# Tuning an antibody Fv against a flavin reductase

The starting design is an antibody Fv that sits on a mostly helical surface of a flavin reductase from Micromonosporaceae. All structures and binding changes described here are computed predictions rather than experimental observations.

Target, possibly a single domain of the enzyme: MTGLDDVLHVPVRPVWSCSGCGPQVDWPCGYARAELTANLDPISRSMYAAERMVEAIADLPDEATPGDLFTRFLAWTRRAAR

Starting design: VH: QVQLQESGPGLVKPSETLSLTCTVSGFSISFQFLHWVRQAPGKGLEWLGVIFLEILITYNTPFTSRLTISVDTSKNQFSLKLSSVTAADTAVYYCARTGAMAFDHWGQGTLVTVSS VL: EIVLTQSPDFQSVTPKEKVTITCRASQSVLKNLHWYQQKPDQSPKLLIKHASTLESGIPSRFSGSGSGTDFTLTINSLEAEDAATYYCQQGFSYPRTFGQGTKLEIK

Computed backbone of the complex, before any changes:
Amino acid sequence: MTGLDDVLHVPVRPVWSCSGCGPQVDWPCGYARAELTANLDPISRSMYAAERMVEAIADLPDEATPGDLFTRFLAWTRRAAR
Amino acid sequence: QVQLQESGPGLVKPSETLSLTCTVSGFSISFQFLHWVRQAPGKGLEWLGVIFLEILITYNTPFTSRLTISVDTSKNQFSLKLSSVTAADTAVYYCARTGAMAFDHWGQGTLVTVSS
Amino acid sequence: EIVLTQSPDFQSVTPKEKVTITCRASQSVLKNLHWYQQKPDQSPKLLIKHASTLESGIPSRFSGSGSGTDFTLTINSLEAEDAATYYCQQGFSYPRTFGQGTKLEIK
């Protein structure tokens, strides 16, 4: 059964929660990470995540330490996948 | 008032290295996706590569062995070097930036001719 | 690599008529499809981003639609200044790719 797979897991700006998991779950959620991993090669995945991080920097200035946003948005994409 | 401008030699000899610089004003190149795109005379647009934060770099497949893109944040510039050029590399070269995955700002373009 | 195929390659058009240009992607790009106008000896200019969002400063006669693999750029009442070459571009994956272009001329 793939019930949750039918729900889009995209960022809700400006708070950057996950649209599919609800307002208490930060994007990228586990479903979003899985979908990006399945559909994008490693380079495209990291670039996509970096683009979202730049948007989030504009929306989340109180949380905008470079290290925190790098960890949230990019670090998970730079590990070996497969 | 975002502006990008290409500079460099307009004529390059075959087998040598084509070298271009894009000078940026109106924004800092930190946290920006910076691209090179070219267009052979009378032809369509060809994406060459992108750089972000000096750590994420990718090139279009035909260019992986010949192309280097780099940034100099202190000068607010990024550069292209294409080695071992031939007449097929004659084109107008554009630097460009993406905002939300679309190229929202382009340089004016510079023609580079590869000829003896 | 995602191939974008535009149609038509060329069109000669009467002013004030509606013009439709299509772009078909070899695989889904969701809404990550963008349209550019390029006049002779000029840089490309962004018209439409994310399939249907009009870029600031672009006349409202331009519109875009589509999702997935099939996209359309529409010029609802063509003006003489719209004579140009139009390109679609996908921002979904690397390498970034452009359609081959559609040249519009005025009759």

Residues are numbered sequentially along each chain, not by an antibody numbering scheme.

Heavy-chain Phe31, Phe33, Phe52 and Leu56 cover a largely nonpolar patch that includes the target's Met47, Ala50, Met53 and Val54. Heavy-chain Thr58 meets target Ile43, and heavy-chain Met101 lies against target Tyr48 and Glu51. Light-chain Phe92 rests on target Leu40, while light-chain Tyr94 contacts target Ser44 and Met47. Target Glu51 forms a hydrogen bond with that tyrosine and a salt bridge with light-chain Arg96.

## Heavy-chain M101G

What is the predicted binding consequence of heavy-chain M101G?

Improvement. Methionine lies against target Tyr48 and Glu51, whereas glycine only grazes Glu51. A gain despite lost contact suggests that a long side chain crowds this spot, or that the loop benefits from glycine's backbone freedom. The replacement is carried forward.

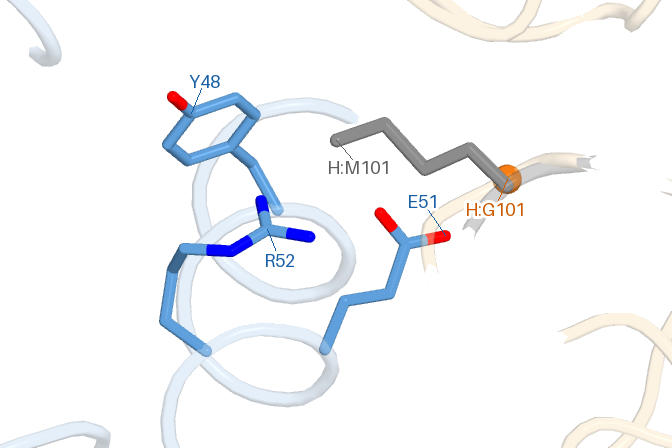
Heavy-chain M101G, with the old side chain in gray, the new residue in orange, and target Tyr48, Glu51 and Arg52 in blue. Here and below, any dashes link polar atoms that lie close in one sampled model; the text counts only contacts that most of the models share.

## Heavy-chain A100Q

Does predicted binding drop in the heavy-chain A100Q variant?

No, it holds steady. Alanine brushes target Glu51, Arg52 and Glu55, while glutamine hydrogen-bonds to Glu55. The bond may only repay the cost of taking polar groups out of water. Alanine stays.

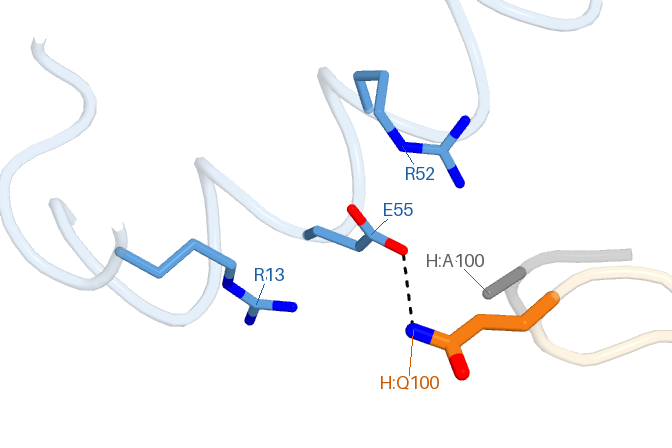
Heavy-chain A100Q with target Arg13, Arg52 and Glu55.

## Heavy-chain F52E

Is heavy-chain F52E expected to bind better or worse than the best design so far?

Far worse. Phenylalanine covers target Ala50, Met53 and Val54, and with glutamate the binder cannot be placed reliably. The new contacts are therefore unknown, but burying a charge against nonpolar residues is a likely penalty. Phenylalanine stays.

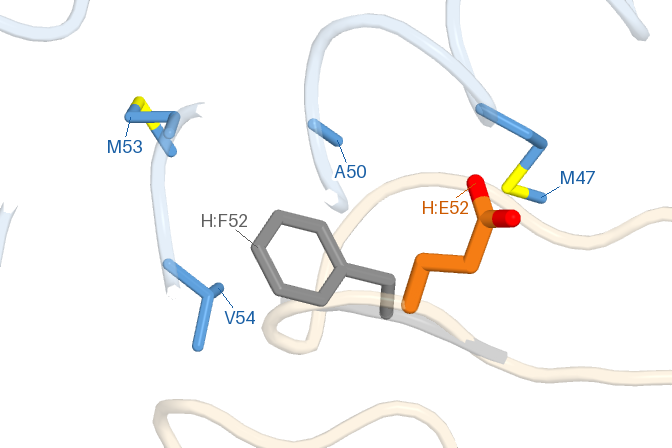
Heavy-chain F52E, laid onto the earlier design's pose, with target Met47, Ala50, Met53 and Val54.

## Heavy-chain F52W

What does heavy-chain F52W do to modelled affinity?

Nothing meaningful. Tryptophan covers the same target residues as phenylalanine. Elsewhere, light-chain Phe92 reaches target Leu36 and light-chain Tyr94 regains its hydrogen bond to target Glu51, but heavy-chain Phe31 loses target Ile57. Either aromatic ring seems to suit the patch, and the replacement is not kept.

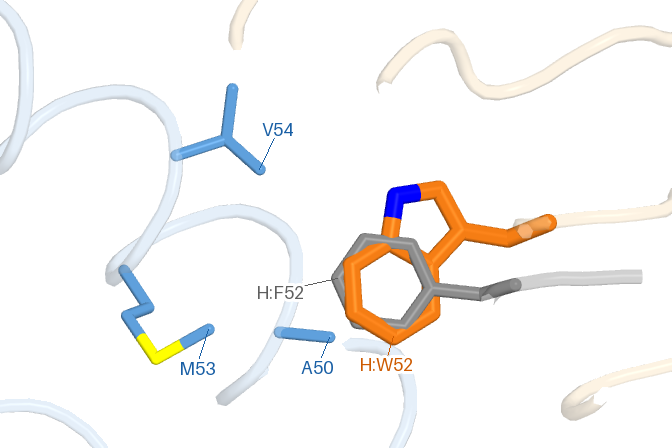
Heavy-chain F52W with target Ala50, Met53 and Val54.

## Heavy-chain F52W and I55Y

What binding change is computed for heavy-chain F52W together with I55Y?

None. Tryptophan keeps the old ring's contacts and adds target Leu74. Isoleucine skims target Arg78, and tyrosine skims both Arg78 and Phe70. Light-chain Tyr94 again bonds to target Glu51, and heavy-chain Phe31 again loses target Ile57. The added bulk seems to bring only marginal contact, and neither replacement is kept.

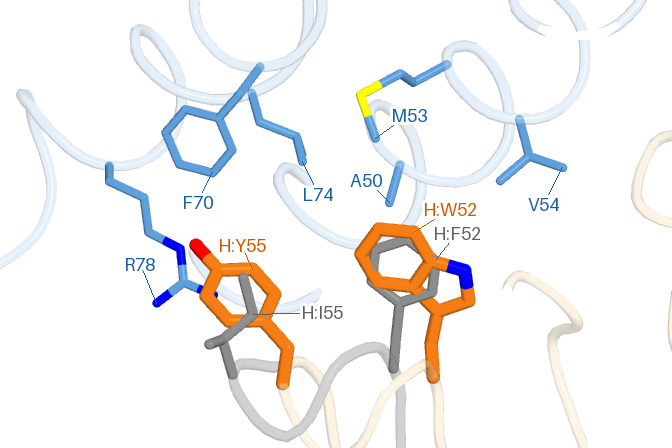
Heavy-chain F52W and I55Y with target Ala50, Met53, Val54, Phe70, Leu74 and Arg78.

## Light-chain Y94M

Does light-chain Y94M make predicted binding drop?

No, it climbs. Tyrosine lies against target Ser44 and Met47. Methionine settles against Ile43 and Met47 while preserving the backbone hydrogen bond to Ser44. A flexible, nonpolar chain probably fits these hydrophobic neighbors better than a rigid ring does. Y94M joins heavy-chain M101G in the best design so far.

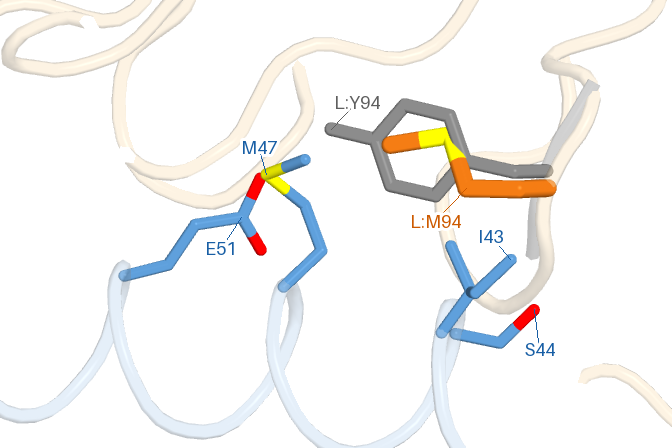
Light-chain Y94M with target Ile43, Ser44, Met47 and Glu51.

## Light-chain S28N and S93G

Do light-chain S28N and S93G leave modelled binding better or worse than in the best design so far?

Neither; it looks about equal. Position 28 makes no lasting target contact as serine or asparagine, and position 93 only grazes target Leu40 and Ser44 as serine or glycine. These side chains appear to contribute little, and both serines stay.

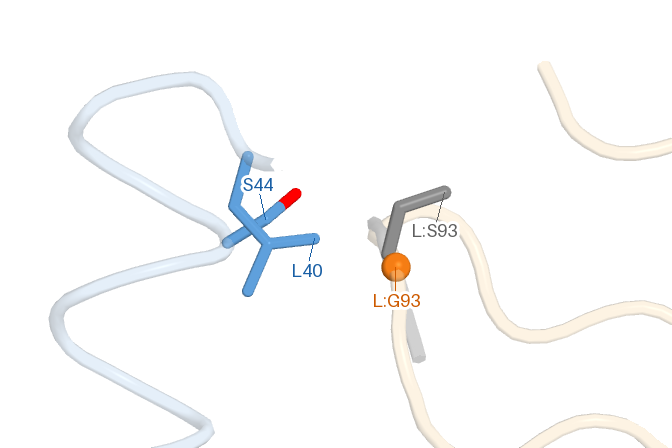
Light-chain S93G with target Leu40 and Ser44.

## Light-chain M94S

What does light-chain M94S do to predicted affinity?

It lowers it. Serine retains the backbone hydrogen bond to target Ser44 but gives up methionine's packing against Ile43 and Met47. Heavy-chain Phe33 also loses target Met47. The position apparently needs nonpolar bulk as well as the backbone bond, so methionine stays.

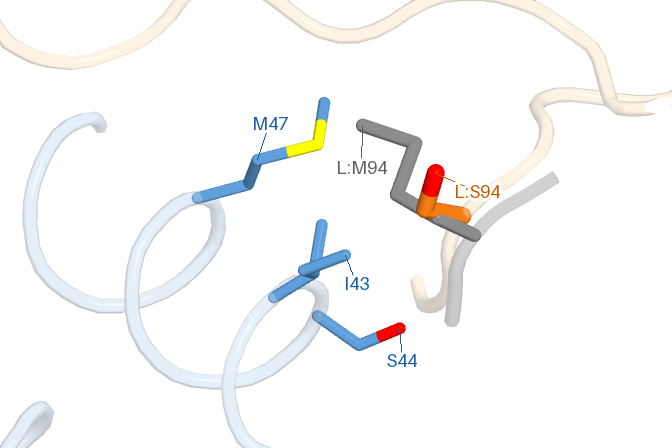
Light-chain M94S with target Ile43, Ser44 and Met47.

## Heavy-chain A100Q alongside light-chain Met94

Which verdict describes the expected binding consequence of heavy-chain A100Q, now that light-chain Met94 is present?

None. In place of alanine's light touches on target Glu51, Arg52 and Glu55, glutamine this time rests against Glu55. Reaching that residue seems to add little in either setting, and alanine again stays.

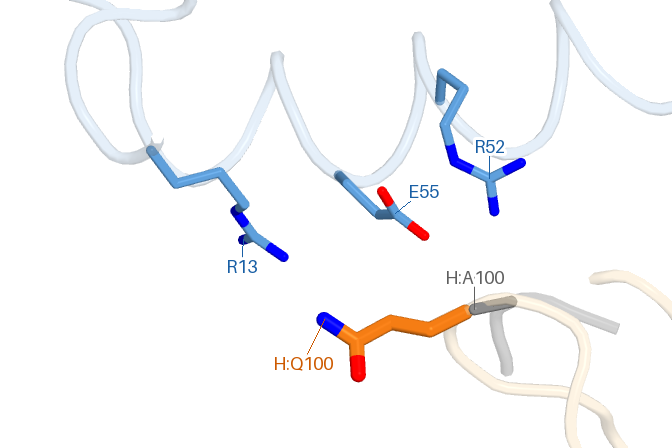
Heavy-chain A100Q with target Arg13, Arg52 and Glu55.

## Heavy-chain T58N and light-chain S28A

Does computed binding fall with heavy-chain T58N plus light-chain S28A?

No, it holds steady. Threonine now only brushes target Ile43 and Met47. Asparagine sits more firmly on Ile43, but heavy-chain Val50 loses contact with target Met47. Light-chain position 28 still has no stable partner. A polar amide may gain little from a hydrocarbon neighbor, and neither replacement is kept.

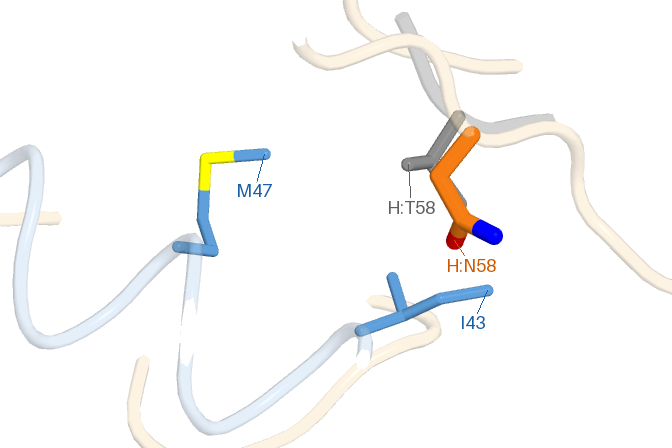
Heavy-chain T58N with target Ile43 and Met47.

## Heavy-chain G101R

Is heavy-chain G101R predicted to bind better or worse than the best design so far?

Far worse. Where glycine just grazes target Glu51, arginine brings a positive charge close to target Arg52. Repulsion is a likely cause, perhaps along with the crowding suspected for methionine here. Glycine stays.

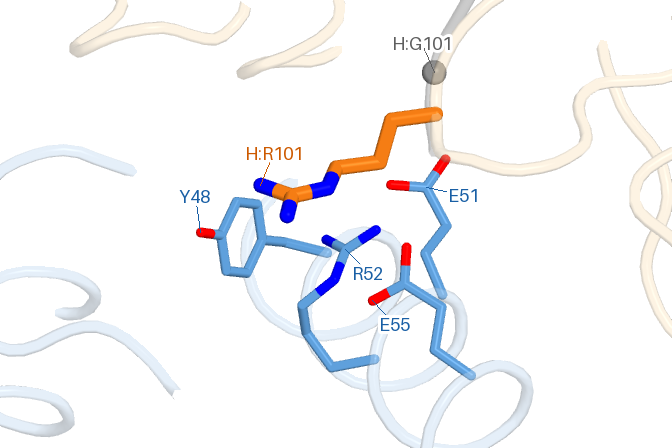
Heavy-chain G101R with target Tyr48, Glu51, Arg52 and Glu55.

## Heavy-chain F33L

What does heavy-chain F33L do to expected affinity?

Nothing meaningful. Phenylalanine spans target Met47, Ala50, Glu51 and Val54, while leucine holds only Ala50 and Glu51. Heavy-chain Phe52 also loses target Val54. In possible compensation, heavy-chain Phe31 gains target Met53, and heavy-chain Gly101 forms a backbone hydrogen bond to target Glu51. Phenylalanine stays.

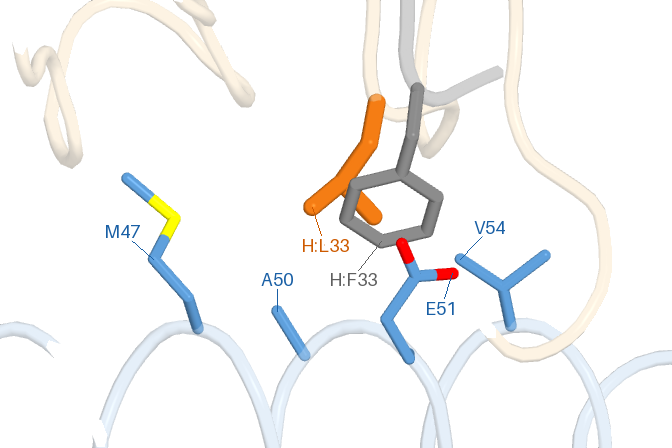
Heavy-chain F33L with target Met47, Ala50, Glu51 and Val54.

## Heavy-chain F33L and light-chain M94Y

What is the modelled binding consequence of pairing heavy-chain F33L with light-chain M94Y?

Decline. Leucine keeps target Met47, Ala50 and Glu51 but misses Val54. Tyrosine lies on target Ser44 and Met47 and retains the backbone bond, but lacks methionine's contact with Ile43. Light-chain Phe92 loses target Asn39 and Tyr48, though heavy-chain Phe31 gains target Met53.

Because F33L alone is neutral in this setting and methionine has already outperformed tyrosine, M94Y is the likelier cause. Neither replacement is kept.

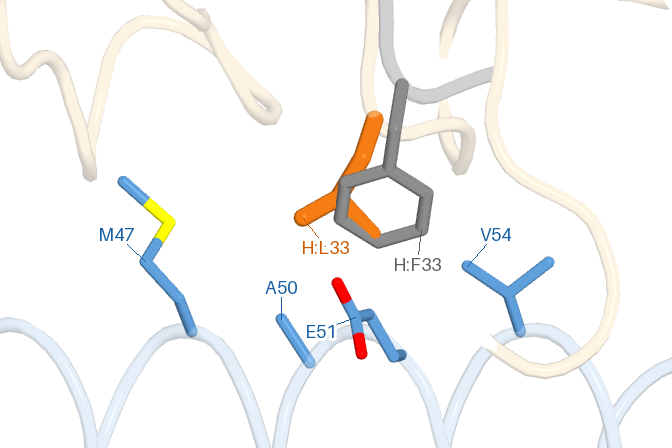
Heavy-chain F33L with target Met47, Ala50, Glu51 and Val54.

## Heavy-chain F33H

Does predicted binding drop with heavy-chain F33H?

Yes, sharply. Phenylalanine lies across target Met47, Ala50, Glu51 and Val54, but the histidine variant yields no trustworthy bound arrangement to compare. Since leucine is tolerated in the same setting, nonpolar character probably matters more here than having a ring. Phenylalanine stays.

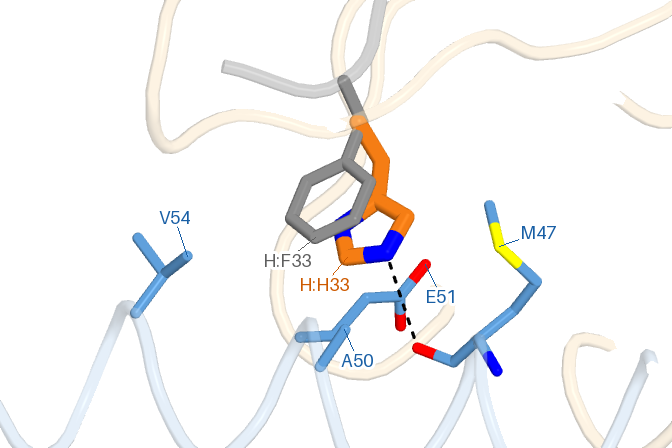
Heavy-chain F33H with target Met47, Ala50, Glu51 and Val54.

## Heavy-chain T58L and light-chain K31Q

Do heavy-chain T58L and light-chain K31Q leave computed binding better or worse than in the best design so far?

Better. Leucine presses against target Ile43, where threonine only brushes Ile43 and Met47. Lysine has no lasting target contact, while glutamine lightly touches target Val10 and Tyr48. Next door, light-chain Asn32 gains hydrogen bonds to target Tyr48 and Arg52, although heavy-chain Phe52 loses target Ala50.

The gain could come from the hydrophobic match at Ile43, from the new hydrogen bonds, or from both. No variant separates the two replacements, and they are carried forward together.

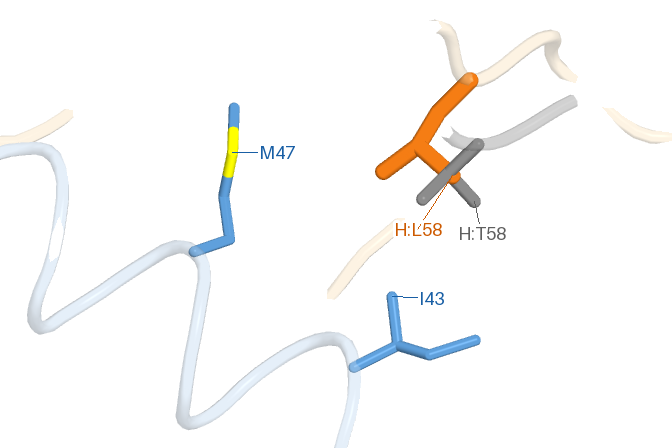
Heavy-chain T58L with target Ile43 and Met47.

## Heavy-chain F33L alongside heavy-chain Leu58 and light-chain Gln31

What does heavy-chain F33L do to predicted affinity in this updated design?

It lowers it. Leucine holds target Ala50 and Glu51 but gives up phenylalanine's Met47 and Val54. Heavy-chain Phe52 gains target Ala50 and Met53, yet light-chain Asn32 loses both its hydrogen bond and its packing with target Tyr48. That loss on the other chain may explain why a previously neutral replacement now carries a cost. Phenylalanine stays.

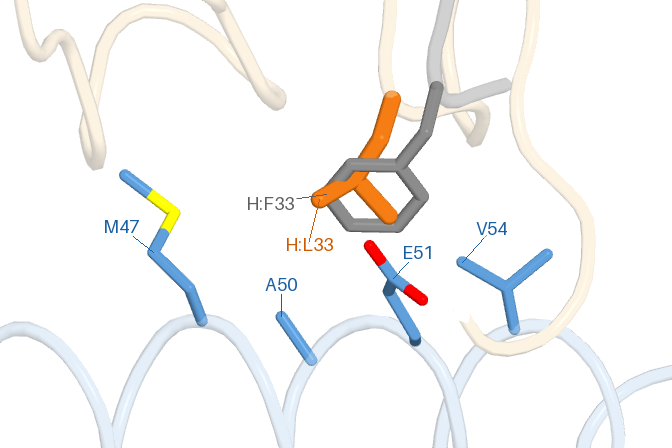
Heavy-chain F33L with target Met47, Ala50, Glu51 and Val54.

## The resulting design

The best design overall carries heavy-chain T58L and M101G with light-chain K31Q and Y94M. It is predicted to bind far better than the starting design, and its interface is modelled with confidence.

Final design: VH: QVQLQESGPGLVKPSETLSLTCTVSGFSISFQFLHWVRQAPGKGLEWLGVIFLEILILYNTPFTSRLTISVDTSKNQFSLKLSSVTAADTAVYYCARTGAGAFDHWGQGTLVTVSS VL: EIVLTQSPDFQSVTPKEKVTITCRASQSVLQNLHWYQQKPDQSPKLLIKHASTLESGIPSRFSGSGSGTDFTLTINSLEAEDAATYYCQQGFSMPRTFGQGTKLEIK

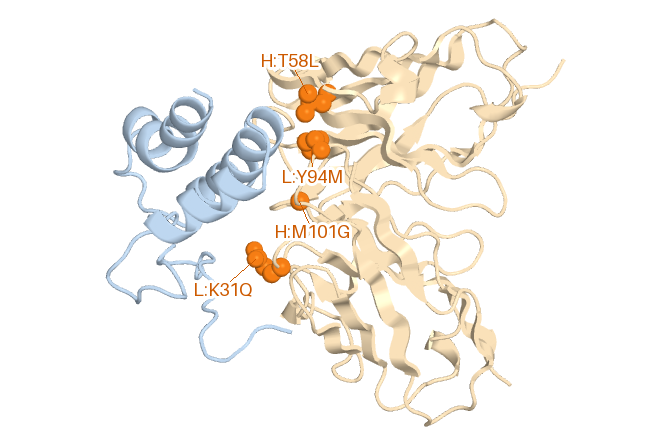
The whole final complex, with the target in pale blue, the binder in pale orange, and side chains that differ from the start as orange spheres.

## What this target wants from a binder

The predictions favor nonpolar cover over the target's Ile43, Met47, Ala50 and Val54. Phenylalanine is the most dependable choice tried at heavy-chain 33, and either phenylalanine or tryptophan serves at heavy-chain 52. Heavy-chain Val50, Leu56 and Leu58 extend that cover, though Leu58 is tested only together with light-chain Gln31. At light-chain 94, methionine is favored over tyrosine and serine, combining flexible packing with a backbone hydrogen bond to target Ser44. Light-chain Phe92 spreads an aromatic ring across target Leu36, Asn39, Leu40 and Tyr48.

The favored design also has specific polar partners: light-chain Arg96 pairs with target Glu51, and light-chain Asn32 hydrogen-bonds to target Tyr48 and Arg52. At heavy-chain 101, glycine fares better than either long side chain tried. The replacements tried at heavy-chain 55 and 100 and light-chain 28 and 93 offer no predicted gain.

Above all, the predictions argue against glutamate at heavy-chain 52 or histidine at heavy-chain 33, which bring polarity onto the hydrophobic patch, and against a bulky positive residue at heavy-chain 101, beside target Arg52.